Interviewer: The target is a DUF4240 domain-containing protein from Acinetobacter, possibly just one domain of it: MNEMNECYFYNLINRNHFSKDTMVKAGCIQLLDFFITTKLDCESSFYFEDLRSHVDNSVDSEDFIYSVFYLCRKDINILQQEFSVWNNSNGIYDHYIEKNIILDMLRDKKFYNPISGDDLNESQFEEEILTFFVPTKFFLEMKSV

The starting design is a 68-residue minibinder: MLTYDELFDEVMKFISDASGLSALYVYVLAQEVLDAAFDSDDEDAYEDAIEALKELFQSFSRRRRRRR

Predicted structure:
């Protein structure tokens, strides 16, 4: 039942006593409200700024970041983080770069564009490799009627 | 006993203290450790996860004299 599935996610968030950050719960609820009411599918994706636009300014940047990553927790499982990489040949960001490549670059402190092979400094890395968020398959299945 | 909520809160504290890299990128490194800790559901695994995250975040975090 669709209504029971919505209650499930609201209950997950509401049961947590976000010890110091009452605005974190508000951020989580506002994001969930957006995901519940909007039309989502497996092609839906959100940059950080897209998500920010659905959360009130009273939730400061730190609390907002916390809220997003809280929804990415394995036990919450509403969002998952993905990466896109600048493709200079196509003039776009490509969305199908394997996460392990990104992980290895961060672990080794060895930054490069995995499409072009060009070495990057940390600032260039943040420009050419962008993070975005997608609804999980679990959330989409629970949301669908 | 250290709970998963407390572990996550510690991760977010490390990320908020990070400099030289966006918190967004540092979290992806922590995610693998957090997922493994969640799967084990074991206090020793949570403590091991914290130690692993400390080492990881020290390589990216503030006072490394590279980025502010």
């Amino acid at each position: 039942m669709n209504e029971m599935n919505e209650c499930y996610f609201y209950n997950l968030i509401n049961r947590n006593h976000f010890s110091k950050d009452t605005m974190v719960k508000a951020g989580c609820i506002q994001l969930l409200d957006f995901f519940i009411t909007t039309k989502l599918d497996c092609e839906s994706s959100f940059y950080f700024e897209d998500l920010r636009s659905h959360v009130d300014n009273s939730v400061d940047s730190e609390d907002f970041i916390y809220s997003v990553f809280y929804l990415c927790r394995k036990d919450i499982n509403i969002l998952q983080q993905e990466f896109s990489v600048w493709n200079n040949s196509n003039g776009i960001y490509d969305h199908y770069i394997e996460k392990n490549i990104i992980l290895d670059m961060l672990r080794d402190k060895k930054f490069y564009n995995p499409i072009s092979g060009d070495d990057l400094n940390e600032s260039q890395f943040e420009e050419e490799i962008l993070t975005f968020f997608v609804p999980t398959k679990f959330f989409l299945e629970m949301k669908s009627v | 006993m250290l709970t998963y909520d407390e572990l996550f809160d510690e991760v977010m504290k490390f990320i908020s203290d990070a400099s030289g890299l966006s918190a967004l990128y540092v979290y992806v490194l922590a995610q693998e450790v957090l997922d493994a800790a969640f799967d084990s559901d074991d206090e020793d695994a949570y403590e091991d996860a914290i130690e692993a995250l400390k080492e990881l975040f020290q390589s990216f975090s503030r006072r490394r004299r590279r980025r502010r």

Where does it sit?

Designer: Its first helix lies against target Tyr66, Phe69 and Arg73. Its second runs past target Phe83 and Leu106, and its third reaches target Lys109. All structures and outcomes here are model predictions, and experiments could disagree.

Interviewer: Each step is compared with the parent, the best design so far. After D5N/L21E, how well does it bind?

Designer: Probably better, so this becomes the parent. Binder Asn5 still hydrogen-bonds to target Asn16, trades Asp5's salt bridge to target Arg73 for a hydrogen bond, and removes a like charge near target Asp75. Binder Glu21 replaces a barely engaged leucine but sits near the similarly charged target Glu126, so its contacts show no obvious benefit.

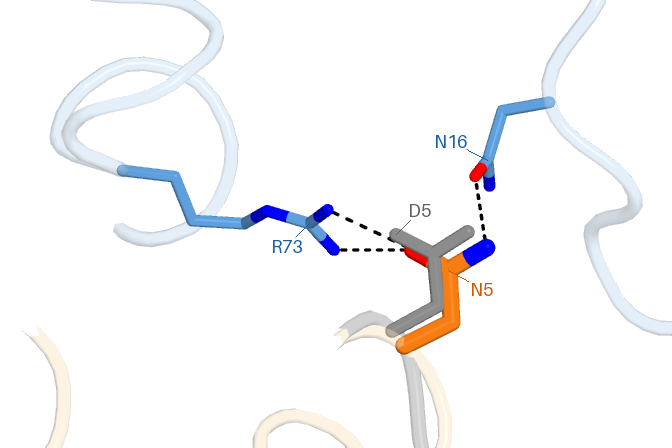
D5N beside target Asn16 and Arg73, with the old side chain gray, the new one orange and target residues blue. Each close-up shows one of several predicted models, with close polar atoms joined by dashes; the text counts only contacts that most of the models share.

Interviewer: Is the binder improved by Y25F/D35N?

Designer: It appears not; predicted binding worsens sharply. Binder Tyr25 nestles among target Phe83, Leu106 and Phe125 and hydrogen-bonds to the backbone of target Glu126 and Ile129. Phenylalanine, lacking the hydroxyl, keeps only the Leu106 contact. Binder residue 35 touches target Lys74 either way, though without its charge. I suspect the lost hydrogen bonds.

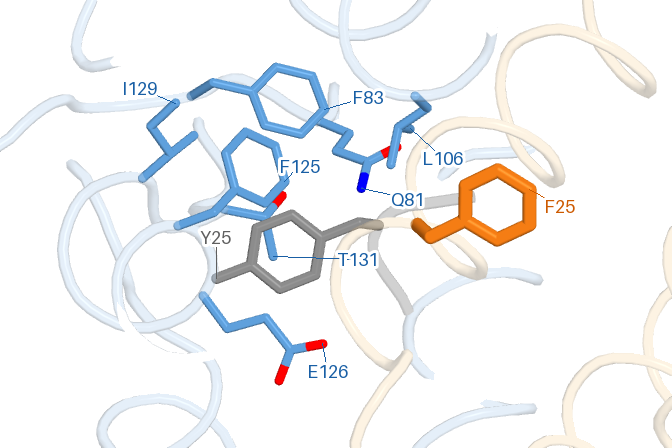
Y25F amid target Phe83, Leu106, Phe125, Glu126 and Ile129.

Interviewer: If V28Y/Q31F were built, would it beat the parent?

Designer: Probably not; it would fall far short. Binder Tyr28 reaches more residues than valine, including target Ile102 and Leu106, but the backbone hydrogen bond to target Gln81 disappears, perhaps through crowding. Binder Phe31 gives up glutamine's hydrogen bond to the backbone of target Cys72 and only grazes target Lys99.

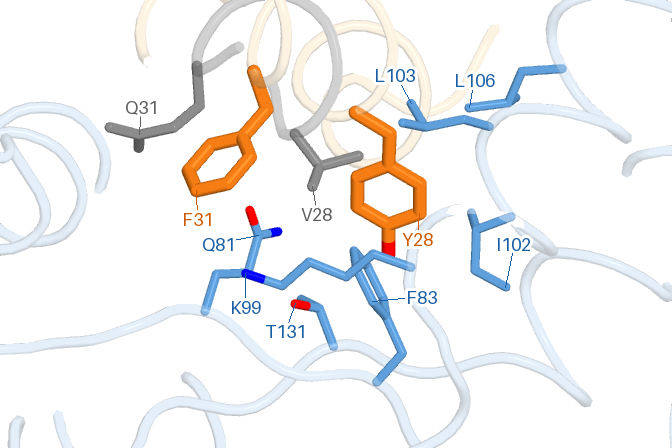
V28Y/Q31F with target Gln81, Phe83, Lys99, Ile102, Leu103 and Leu106.

Interviewer: How does N5D/F38L stack up?

Designer: Roughly level in the prediction, so the parent stays. Binder Asp5 restores the salt bridge to target Arg73, and binder Leu38 rests against target Lys74 and Asp75 as phenylalanine does. That hints that the earlier gain owes more to L21E than to D5N.

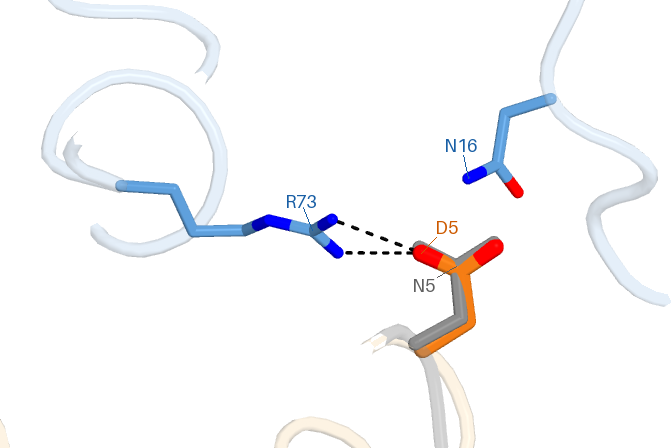
N5D beside target Asn16 and Arg73.

Interviewer: What happens if we go with F8Y/E32Q?

Designer: Predicted binding gets much weaker, and the model finds no dependable placement. In the parent, binder Phe8 sits among target Tyr66, Phe69, Tyr70 and Arg73, where an added hydroxyl may not fit. Neutralizing binder Glu32 also rules out its salt bridge to target Arg107. Either could be responsible.

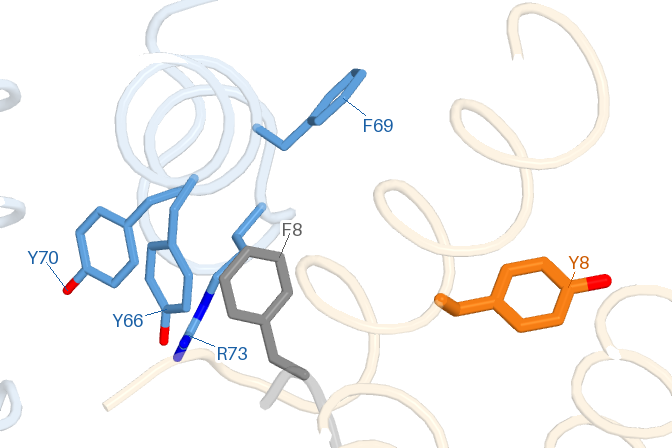
F8Y overlaid on the parent's pose, with target Tyr66, Phe69, Tyr70 and Arg73.

Interviewer: True or false: E21H/S59Q binds less tightly than the parent.

Designer: True, by prediction. Binder His21 removes the like charge near target Glu126 but hardly touches that residue. Binder Ser59's hydrogen bond to target Lys109 becomes a backbone one with glutamine. These small shifts don't clearly explain the loss.

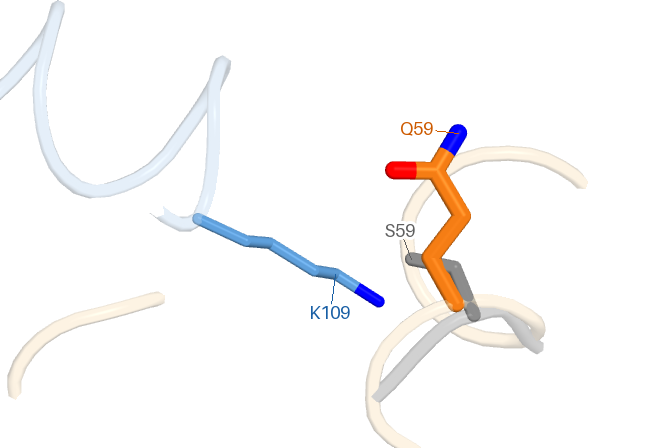
S59Q next to target Lys109.

Interviewer: How well does it bind after I15T/R63V?

Designer: Probably far less well. Binder Arg63 lies against target Lys109 and forms a salt bridge with target Glu122, while short, neutral valine reaches neither. Binder Ile15 only brushes target Ile65, and threonine makes no lasting contact. The salt bridge looks the larger loss, though the changes come together.

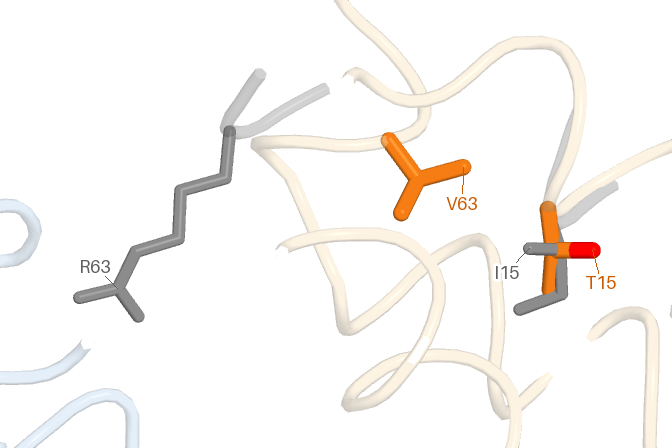
I15T/R63V with the parent overlaid on the new pose and no target residue near enough to draw.

Interviewer: Does E21D/Q31N improve it?

Designer: It appears not; modelled binding worsens. Both side chains lose one carbon. Binder Asp21 remains a like charge near target Glu126, and binder Asn31 no longer hydrogen-bonds to the backbone of target Cys72. Reach seems to matter.

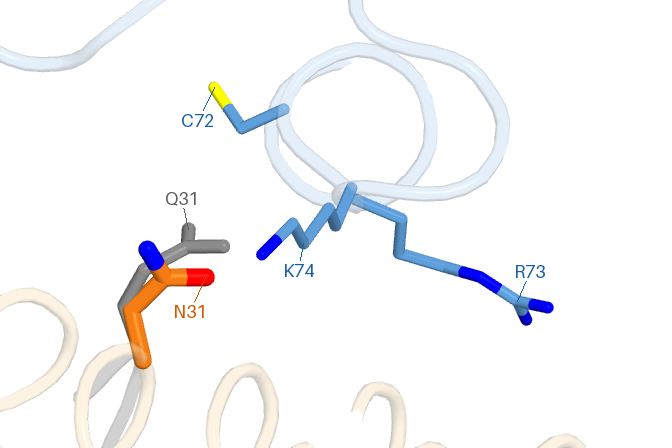
Q31N near target Cys72, Arg73 and Lys74.

Interviewer: Would E21L/R63A beat the parent?

Designer: Probably not; it would fall short. Binder Leu21 gains contact with target Phe111, Glu122 and Glu126, but binder Ala63 loses the salt bridge to Glu122. Binder Tyr25 also drops one hydrogen bond to the target backbone. The added nonpolar contact apparently doesn't compensate.

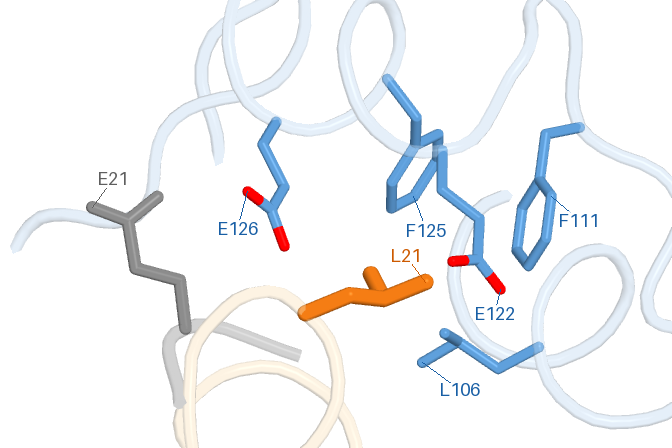
E21L with the parent overlaid on the new pose, near target Leu106, Phe111, Glu122, Phe125 and Glu126.

Interviewer: How does F38V/D39Y compare?

Designer: Far behind, in the model. Binder Val38 loses the contact with target Lys74 and Asp75 that both phenylalanine and leucine make, presumably because it is too short. Binder Tyr39 exchanges aspartate's salt bridge to Lys74 for a glancing touch. Both holds on this target loop loosen at once.

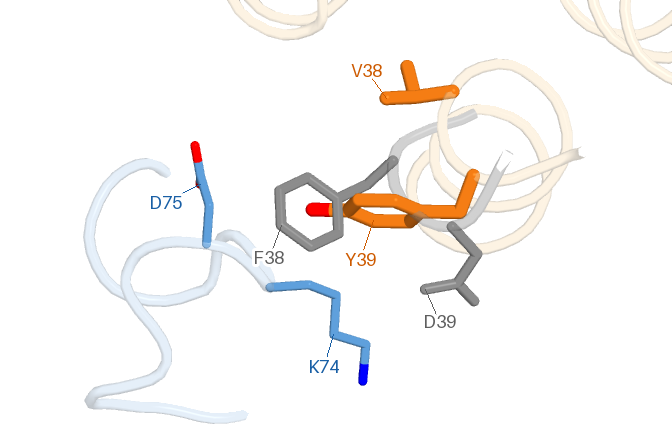
F38V/D39Y beside target Lys74 and Asp75.

Interviewer: What happens with Y25Q/V28A?

Designer: Predicted binding improves, making this the new parent. Binder Gln25 stays against target Phe83, Leu106 and Phe125, and its amide hydrogen-bonds to the backbone of target Phe125 and Ile129, which phenylalanine cannot do. Binder Ala28 keeps only valine's contact with Phe83. Meanwhile, binder Glu21 gains a hydrogen bond to the backbone of target Thr131. The smaller pair may let the helix settle more favorably.

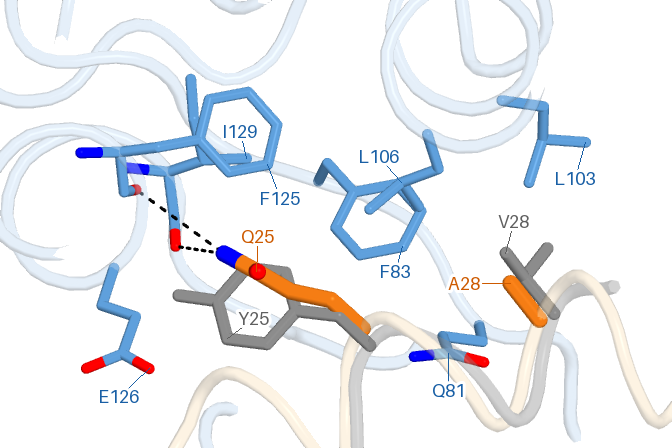
Y25Q/V28A among target Gln81, Phe83, Leu103, Leu106, Phe125 and Ile129.

Interviewer: True or false: Y27W/D35E binds less tightly than this parent.

Designer: True, as computed. Binder Trp27 keeps tyrosine's contact with target Phe69 and adds target Cys72, while binder Glu35 still touches target Lys74. However, binder Asn5 and Ser16 lose their hydrogen bonds to target Asn16 and Glu62. The added bulk may nudge the first helix away.

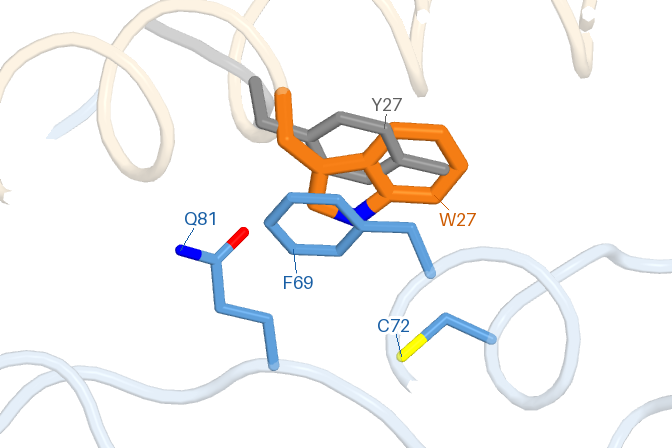
Y27W with target Phe69, Cys72 and Gln81.

Interviewer: After F8Y/R64Y, how well does it bind?

Designer: Probably far less well, and the binder can't be placed reliably. Replacing binder Arg64 removes the charge that pairs with target Glu126. Tyrosine at binder position 8 has now accompanied this result twice, suggesting that the target's aromatic cluster dislikes the hydroxyl.

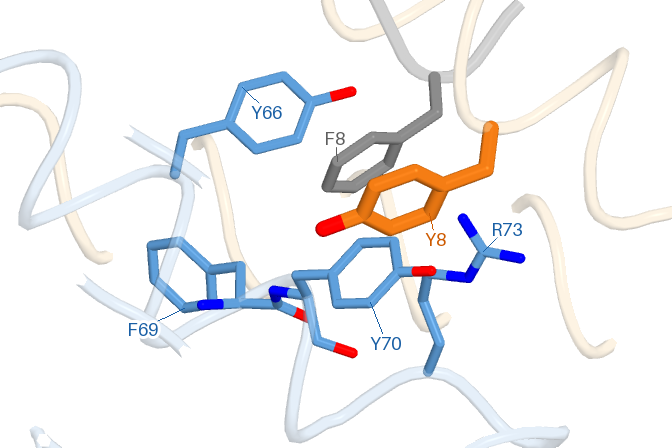
F8Y with target Tyr66, Phe69, Tyr70 and Arg73.

Interviewer: Is it improved by F8L/E21R?

Designer: It appears not; predicted binding worsens greatly, again without a trustworthy pose. Binder Leu8 lacks the ring that fills the aromatic cluster. Binder Arg21 reverses the charge of a glutamate that hydrogen-bonds to target Thr131. Position 8 is the common thread, though it never changes alone.

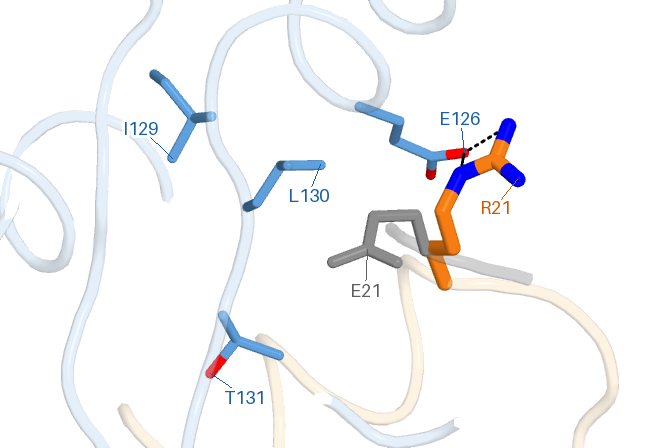
E21R near target Glu126, Ile129, Leu130 and Thr131.

Interviewer: Would L24Y/D39P beat the parent?

Designer: Probably not; they'd be even. Binder Tyr24 keeps leucine's contacts with target Phe48 and Phe69 and adds target Ile65. Binder Pro39 loses the salt bridge to target Lys74, and binder Gln31 loses its hydrogen bond to target Cys72. Either those bonds are dispensable here or the extra packing offsets them.

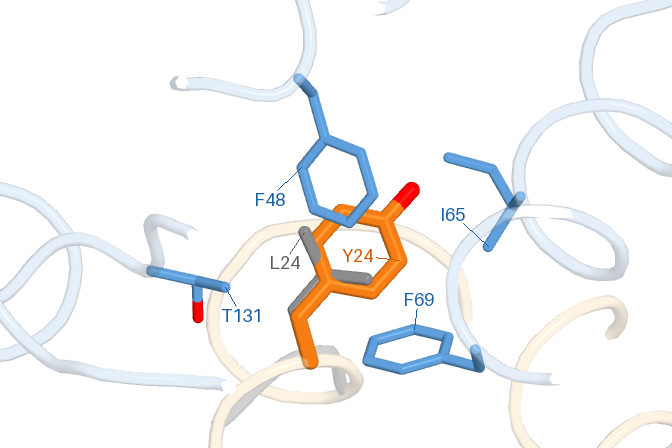
L24Y among target Phe48, Ile65, Phe69 and Thr131.

Interviewer: How does L24V/Q25H stack up?

Designer: Roughly level in the model, so the parent stays. Binder Val24 still meets target Phe48 and Phe69. Binder His25 occupies glutamine's pocket and keeps the hydrogen bond to the backbone of target Ile129. Binder Glu21 loses its bonds to target Thr131, perhaps balanced by new backbone bonds from binder Ser22 and Ala28 to target Glu126 and Gln81.

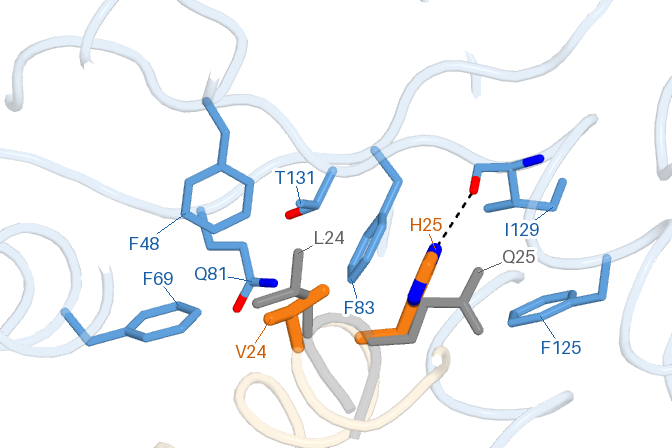
L24V/Q25H with target Phe48, Phe69, Gln81, Phe83, Phe125 and Ile129.

Interviewer: Which design comes out best?

Designer: The one carrying D5N/L21E/Y25Q/V28A, predicted to bind far better than the start, with a confidently modelled interface: MLTYNELFDEVMKFISDASGESALQVYALAQEVLDAAFDSDDEDAYEDAIEALKELFQSFSRRRRRRR

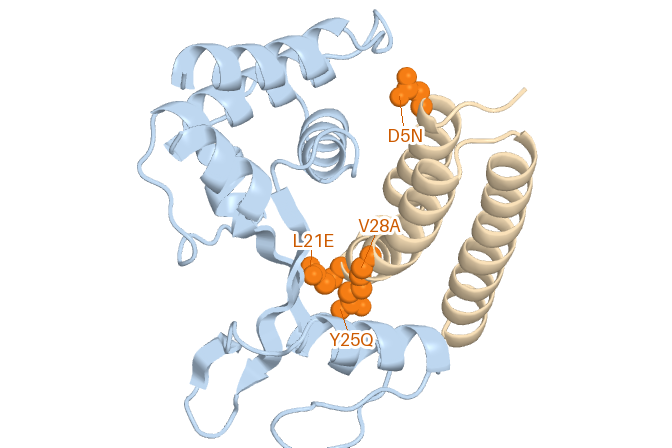
The final complex, with the target pale blue, the binder pale orange and side chains that differ from the start as orange spheres.

Interviewer: What does this target want from a binder?

Designer: With the caution that every change came paired, the predictions favor two anchors. One is binder Phe8, set with Met12 against target Tyr66 and Phe69. The other is a side chain at binder position 25 that fits beside target Phe83 and Leu106 while donating a hydrogen bond to the backbone of target Ile129. Glutamine or histidine serves, with a small Ala28 nearby.

Around these, they favor binder Glu21 and Gln31 for polar reach, phenylalanine or leucine at 38, and binder Glu32, Arg63 and Arg64 opposite target Arg107, Glu122 and Glu126. Binder position 5 accepts asparagine or aspartate, and 24 accepts valine, leucine or tyrosine.

They argue against replacing binder Phe8 or Arg63, removing the hydrogen-bond donor at 25, shortening 31, putting valine at 38, or adding bulk at 27 and 28, where extra contacts come with lost hydrogen bonds.